User: The target is a polyhydroxyalkanoic acid system family protein from Oxalobacteraceae.

Target sequence: MAEIRIHQPHALTLDRARAAAQAMAERMASEFGASYAWEGDMLRFRQTGAQGTLALLDGEARLELELGGMMSAFASMIEEKLSRKMREIFTA

Starting nanobody, numbered sequentially: QVQLQESGGGLVQAGGSLRLSCTTSGLTSSINIMSWFRQAPGEEREFVGAIDWSDGSTDYADSVKGRFTISRDNAKNTFYLQMNSLKTEDTAVYYCAALPFKSNRGVKPRLYWGQGTQVTVSS

The two are predicted to dock like this:
């Protein structure tokens, strides 16, 4: 089991941060078949071999992802890509 | 449908070299991680190395760093594992695996496996 934790600072309003997170979640669902649901300001997502949360906090977004089975072997590469994507989404 | 096929395995003396090939079909030219794993008798399948198709970055298990190199040929939809300075401990069935991040309409983002090719390193 591997864990990825990304803390992305942002200066977005809560409404804009939530819209950005929703857009990412919709893309993940359409491209990767992931399911997602909101719990307050936390977006929870799940698919085979991976599950996690994106919490919208004061001034930052926190992504936590668990990778199971053989998916954990790719943790470093996945973390790099997600860090880049989070920066793109939350600093625009 | 995604299909992966390994080739190039065989018997080689310790200190020798061998190049494995993995031919793919059904994968897109979108962002993918391509990788090699191996499994010795009685052991769990272990990570050997991976390459990110989009930017060419690589990662290797400590046990093979400096001896093994992963490369690709986009024109042939083929990935290679160049194995140098082989040791008897490298004896295993070698598998290629693909992790597509974005489907080419119907390809799911999960690990897809080949059938494996045997590498035997004799002393």

Advisor: All structures and binding outcomes here are computational predictions, and none has been measured.

User: Is Pro100Arg/Lys108Leu expected to be affinity-enhancing or affinity-reducing?

Advisor: Expected to be enhancing, so this variant becomes the template. Neither original CDR3 residue has a steady contact with the target. Arg100 only grazes target Phe32, but Leu108 settles against target Met28, Phe45, Gln47 and Ala50. A leucine on this largely nonpolar patch is a plausible source of the gain, though the substitutions arrive together and the whole pose shifts.

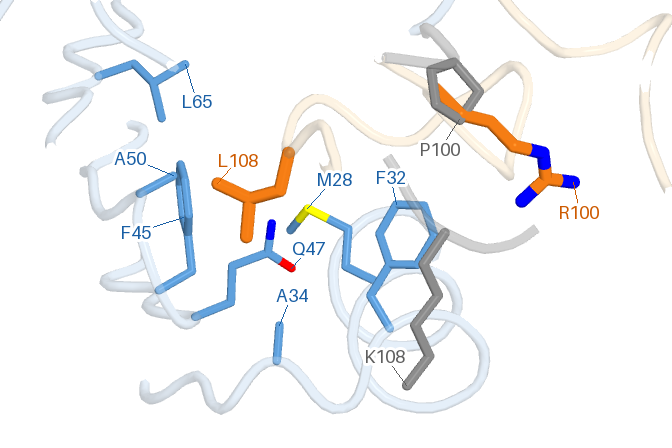
Pro100Arg/Lys108Leu near target Met28, Phe32, Phe45 and Gln47, with the old binder laid onto the new pose, old side chains gray, new ones orange and target residues blue. Dashes in these pictures mark polar contacts in a single prediction; only those that persist from model to model count as bonds in the text.

User: What's the predicted binding outcome of Gly106Arg/Val107Leu?

Advisor: A reduction, so the template stays. Gly106 makes a backbone hydrogen bond to target Lys85, which Arg106 gives up to lie against target Phe32. Leu107 keeps valine's contacts with target Met24 and Leu82 and trades Met28, Phe45 and Leu63 for Met86 and Ile89. This pair alone cannot show which substitution is responsible.

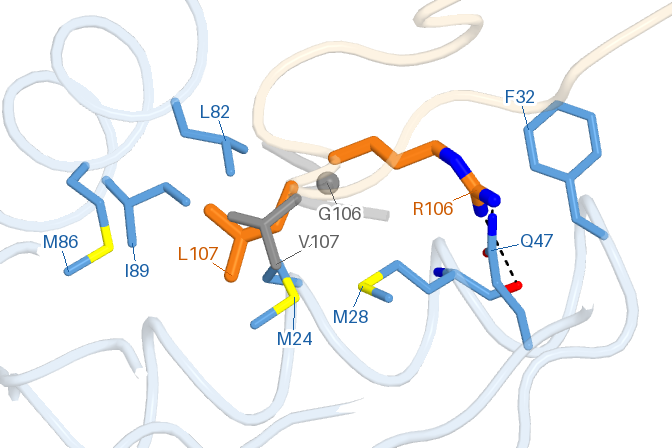
Gly106Arg/Val107Leu with target Met24, Phe32, Leu82, Met86 and Ile89.

User: Is binding predicted to be preserved with Gly106Arg alone?

Advisor: No, it's reduced. The variant has no reliable docked arrangement, so arginine's contacts cannot be read. Glycine may suit the position because it lets the loop turn tightly while its backbone bonds to target Lys85.

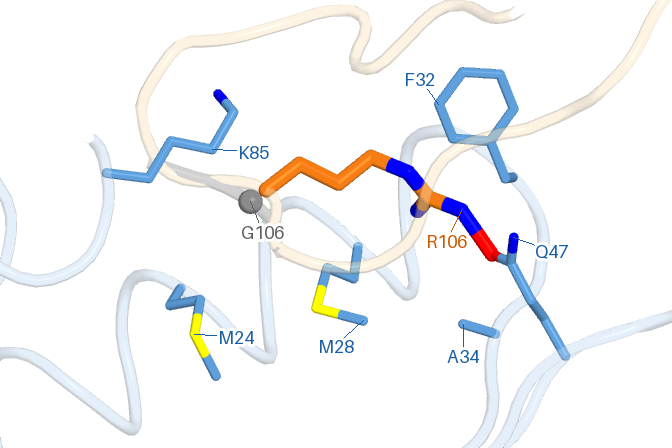
Gly106Arg with target Met28, Phe32 and Lys85.

User: Does the Phe101Leu variant represent an improvement in predicted binding?

Advisor: No, a regression. In the template, CDR3's Phe101 rests against Lys81, Leu82 and Lys85 on a target helix, whereas the leucine variant cannot be placed with confidence. A broad ring probably covers the nonpolar stems of those lysines better than a smaller, branched side chain.

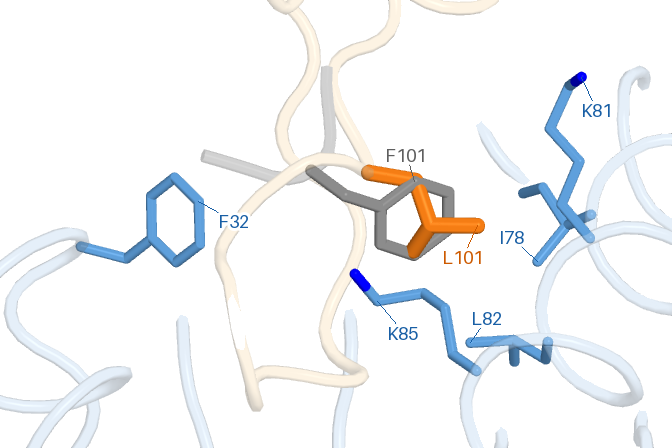
Phe101Leu with target Lys81, Leu82 and Lys85.

User: What is Arg105Tyr/Val107Leu expected to do to binding?

Advisor: Nothing notable; predicted binding holds steady and the template is unchanged. Arg105 hydrogen-bonds to the backbone of target Glu88 and Ile89, while Tyr105 lies against target Arg27 instead. Leu107 again reaches target Met86 and Ile89 and lets go of Met28 and Phe45. The substitutions could each be neutral, or their effects could cancel.

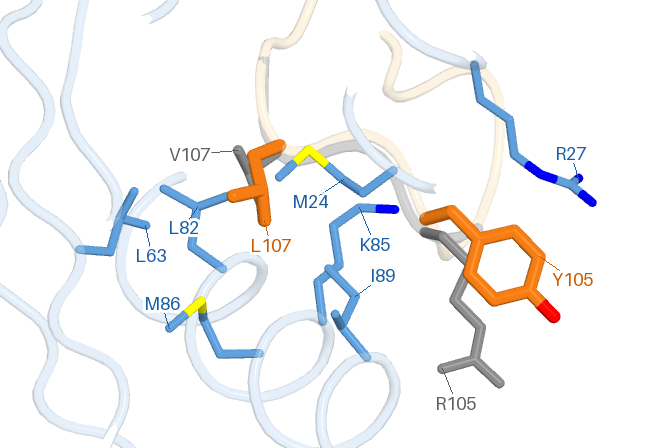
Arg105Tyr/Val107Leu with target Met24, Arg27, Met86 and Ile89.

User: Is Pro109Ser expected to enhance or reduce affinity?

Advisor: Expected to reduce it. Pro109 touches target Met71 and makes a backbone hydrogen bond to target Gln47. Serine only brushes target Glu31, Phe32 and Gln47, and the pose shifts, separating binder Leu99 from target Ile78. Proline's rigid ring may help hold this stretch of CDR3 in shape.

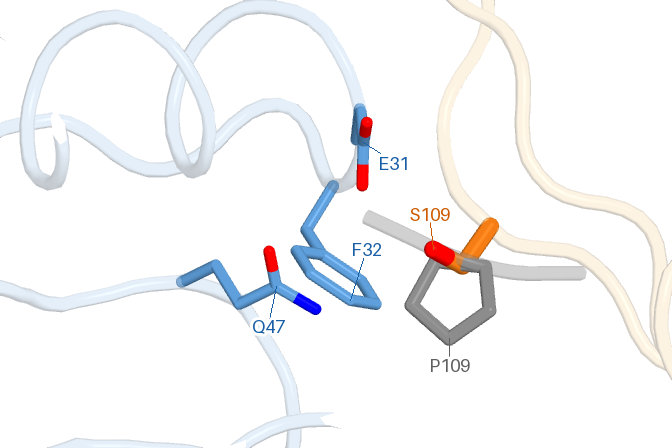
Pro109Ser near target Glu31, Phe32 and Gln47, with the old binder laid onto the new pose.

User: What's the modelled binding outcome of Leu108Val?

Advisor: A reduction. Valine still meets target Met28, Phe45 and Gln47, but exchanges target Ala50 for Leu65, and neighbouring binder Val107 loses target Leu63. The side chain remains nonpolar, so the likely problem is shape: a shorter residue that branches near the backbone may fill the site less well.

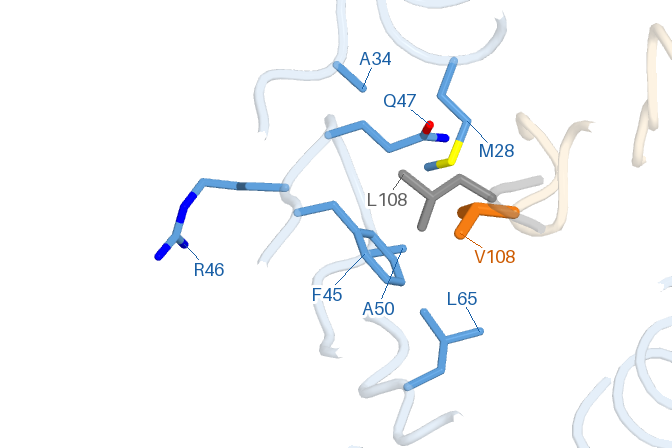
Leu108Val with target Met28, Phe45, Gln47, Ala50 and Leu65.

User: Is predicted binding preserved in the Val107Leu/Pro109Ser variant?

Advisor: No, it's reduced. Leu107 gains target Met86 while losing Met28 and Phe45. Ser109 keeps the backbone bond to target Gln47 this time, but lacks proline's contact with Met71. Since serine is also unfavorable alone, loss of the proline is a reasonable suspect.

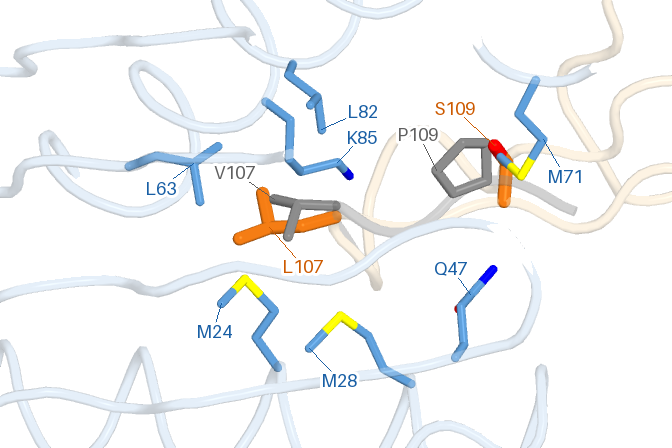
Val107Leu/Pro109Ser with target Met24, Gln47, Leu63, Met71 and Leu82.

User: Does Val107Leu by itself represent an improvement in predicted binding?

Advisor: Yes, a large improvement, and it becomes the template. Leucine retains target Met24, Met28, Leu63 and Leu82, gives up Phe45, and extends to Lys85, Met86 and Ile89. Binder Leu108 also gains target Leu65, and binder Ser103 hydrogen-bonds to target Glu31. The longer side chain probably fills this hydrophobic pocket more completely. Its earlier partners, Arg106, Tyr105 and Ser109, therefore appear to have masked the benefit.

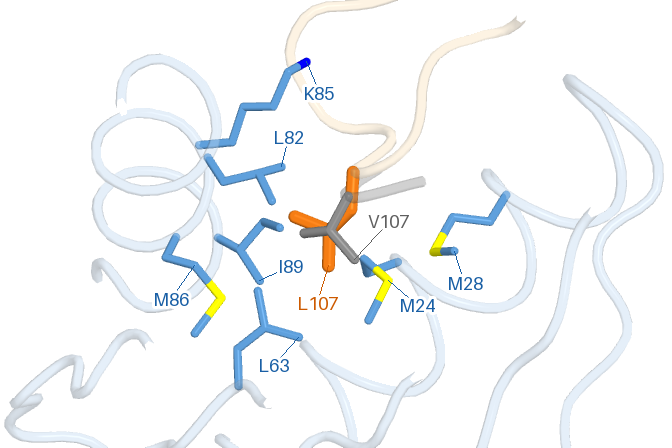
Val107Leu with target Met24, Met28, Leu63, Leu82, Met86 and Ile89.

User: What does Lys102Phe/Gly106Arg do to binding in the predictions?

Advisor: It weakens binding sharply, and no dependable pose emerges. The template's Lys102 lies against target Glu31 and Phe32, where a long, positively charged side chain seems well suited, and Gly106 bonds to target Lys85. Arg106 is already unfavorable alone, so the effect of Phe102 remains unknown.

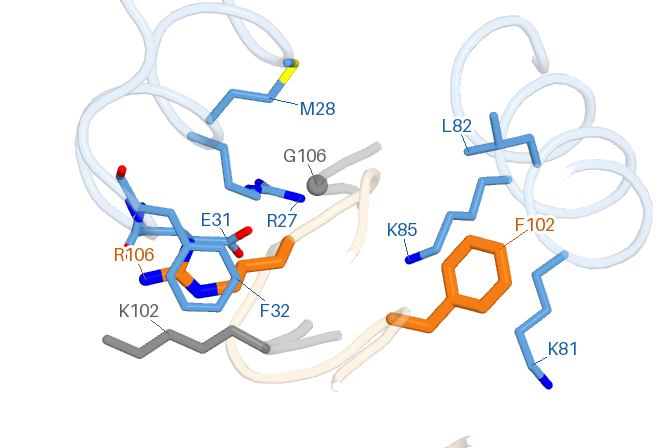
Lys102Phe/Gly106Arg laid onto the template's pose, with target Glu31, Phe32 and Lys85.

User: Is Asn104Arg/Leu108Ala expected to be affinity-enhancing or affinity-reducing?

Advisor: Expected to be strongly reducing. Arg104 keeps asparagine's backbone bond to target Lys85 and adds a salt bridge with target Glu88. Ala108, however, touches only target Met28 and Gln47, abandoning Phe45, Ala50 and Leu65. Lost nonpolar packing may outweigh the new charge pair, in keeping with the valine result, though neither substitution is isolated.

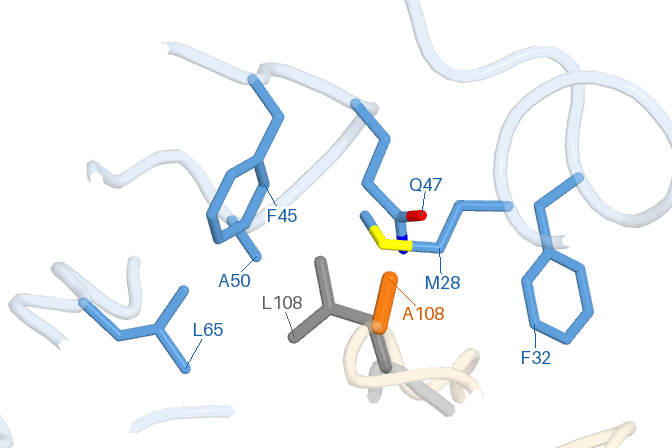
The Leu108Ala substitution with target Met28, Phe45, Gln47, Ala50 and Leu65.

User: What's the computed binding outcome of Asp52Phe?

Advisor: A large reduction, with no convincing placement on the target. Asp52, in CDR2, forms a salt bridge with target Lys81, although it also sits near the like charge of target Glu80. Phenylalanine would remove that repulsion, but it cannot make the salt bridge and may be too bulky for this polar spot.

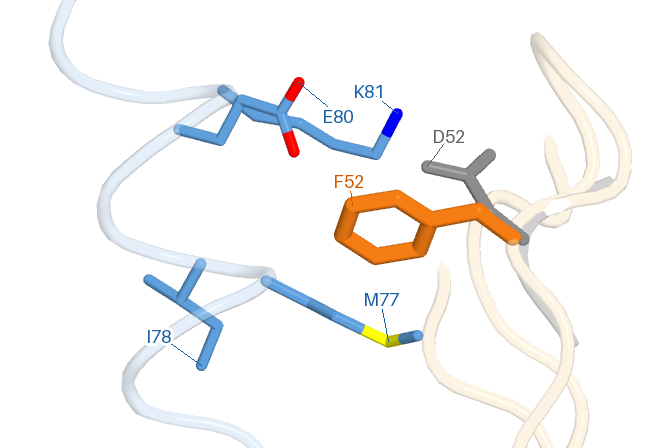
Asp52Phe laid onto the template's pose, with target Met77, Glu80 and Lys81.

User: Is binding expected to be preserved in the Arg100Tyr variant?

Advisor: Preserved and improved, making this the new template. Where arginine only skims target Phe32, tyrosine packs against it, plausibly because the aromatic rings fit well together. Binder Ser54 and the backbone of binder Ile31 also gain hydrogen bonds to target Lys81, while binder Leu107 trades target Ile89 for Phe45. Some of the benefit may come from these wider adjustments.

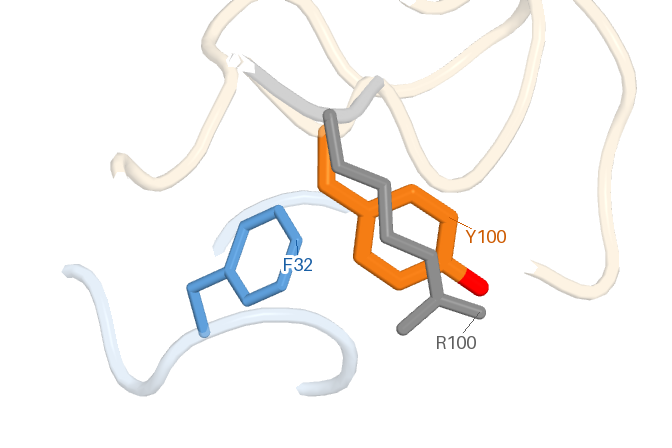
Arg100Tyr with target Phe32.

User: Does the Gly106Ala variant represent an improvement in predicted binding?

Advisor: No, a large regression. Alanine keeps the backbone bond to target Lys85, but binder Tyr100 loses target Phe32, and binder Leu107 exchanges target Met28 for Met86. Even a methyl group seems to disturb the surrounding loop. Together with the arginine variants, this suggests a need for glycine's small size or backbone freedom.

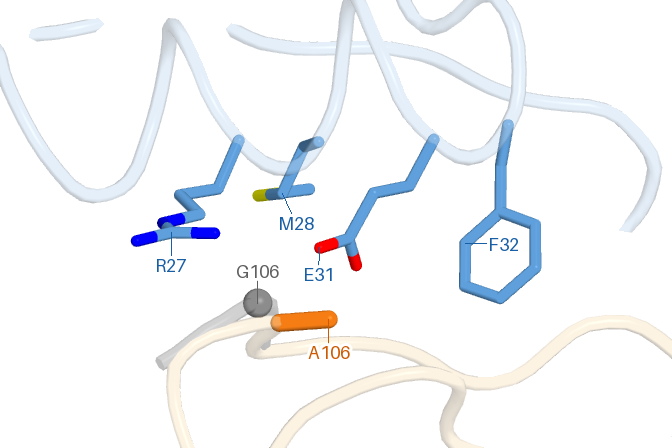
Gly106Ala with target Arg27, Met28, Glu31 and Phe32.

User: What is Leu108Asp predicted to do to binding?

Advisor: It weakens binding greatly, leaving the nanobody's position uncertain. The template's leucine sits among target Met28, Phe45, Gln47, Ala50 and Leu65. Aspartate would bring a negative charge into these mostly nonpolar surroundings, probably shedding water with no positive partner to compensate.

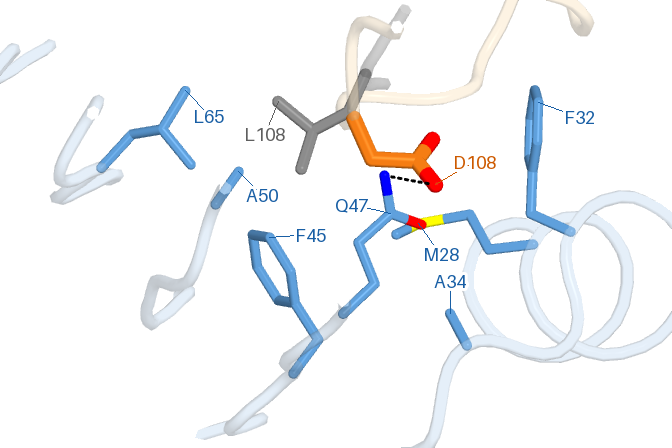
Leu108Asp with target Met28, Phe45, Gln47, Ala50 and Leu65.

User: Is Leu111Val expected to enhance or reduce affinity?

Advisor: Expected to reduce it substantially. Leu111, late in CDR3, lies against target Met70 and Phe74. Valine keeps Phe74 but touches Met71 in place of Met70, and binder Leu99 loses its own contact with Met71. Leucine's extra reach may matter, though these modest changes do not fully explain so large a drop.

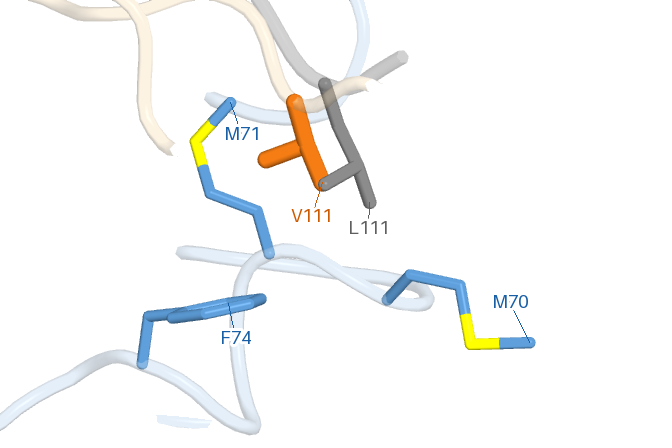
Leu111Val with target Met70, Met71 and Phe74.

User: What's the predicted binding outcome of Ser103Thr/Arg110Lys?

Advisor: A large reduction. Thr103 keeps the backbone bond to target Lys85 and still touches target Glu31, but loses serine's hydrogen bond to it. Lys110 contacts target Phe32 just as arginine does. Binder Leu107 also moves from target Met28 and Phe45 toward Met86 and Ile89. The lost bond and altered packing may both contribute, but the two conservative substitutions cannot be judged separately.

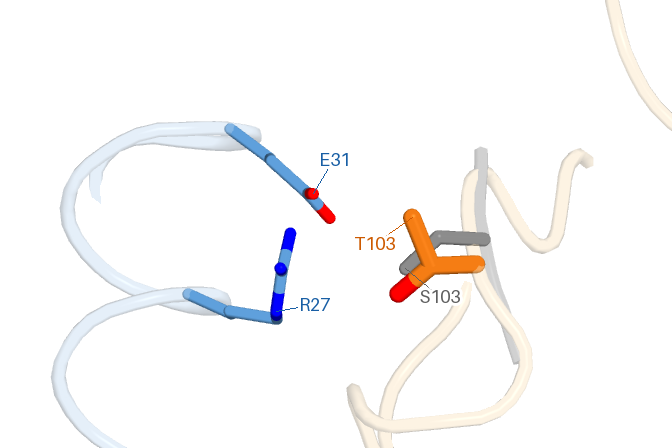
The Ser103Thr substitution with target Arg27 and Glu31.

User: Is binding predicted to be preserved in the Leu108Gln variant?

Advisor: No, it's greatly reduced, and the variant has no trustworthy pose. Glutamine is uncharged and roughly leucine's size, but its polar amide is probably a poor match for target Met28, Phe45 and Leu65. Taken with the other variants here, this suggests the site needs both nonpolar character and sufficient reach.

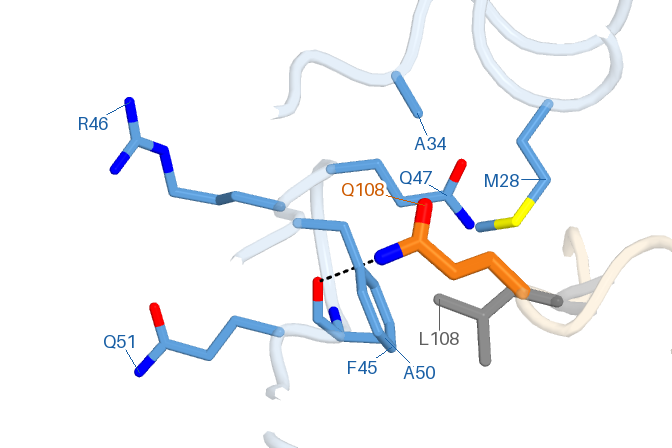
Leu108Gln with target Met28, Phe45, Gln47 and Ala50.

User: Which design comes out best overall?

Advisor: The template carrying Pro100Tyr/Val107Leu/Lys108Leu relative to the start. It is predicted to bind far better than the starting nanobody, and its modelled interface is confident.

Its sequence is: QVQLQESGGGLVQAGGSLRLSCTTSGLTSSINIMSWFRQAPGEEREFVGAIDWSDGSTDYADSVKGRFTISRDNAKNTFYLQMNSLKTEDTAVYYCAALYFKSNRGLLPRLYWGQGTQVTVSS

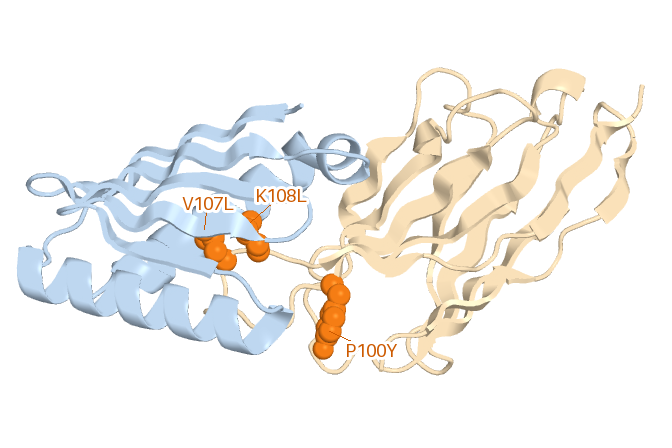
The whole final complex, with the target pale blue, the binder pale orange and the side chains that differ from the start as orange spheres.

User: What does this target want from a binder?

Advisor: The predictions favor a CDR3 that fits nonpolar side chains between the target's helices and strands. Leucine suits binder position 107, against target Met24, Met28, Phe45, Leu63 and Leu82, and position 108, against target Met28, Phe45, Gln47, Ala50 and Leu65. Aromatic rings are favored at binder positions 100, beside target Phe32, and 101, across target Lys81 and Lys85. Binder Gly106 and Pro109 appear to maintain the loop's shape.

A second nonpolar surface, around target Met70, Ala73, Phe74 and Met77, is covered by binder Ile33, Phe37, Phe47, Leu99, Leu111 and Trp113. Of these only Leu111 is varied, and it is preferred over valine. Polar contacts complete the interface: binder Asp52 and Ser54 meet target Lys81, binder Ser103 meets target Glu31, and the CDR3 backbone bonds to target Lys85 and Gln47.

The predictions argue against shortening the binder's leucines at 107, 108 or 111, placing a polar or charged group at 108, adding a side chain at 106, shrinking Phe101, replacing Pro109 with serine, or trading Asp52's salt bridge for aromatic bulk.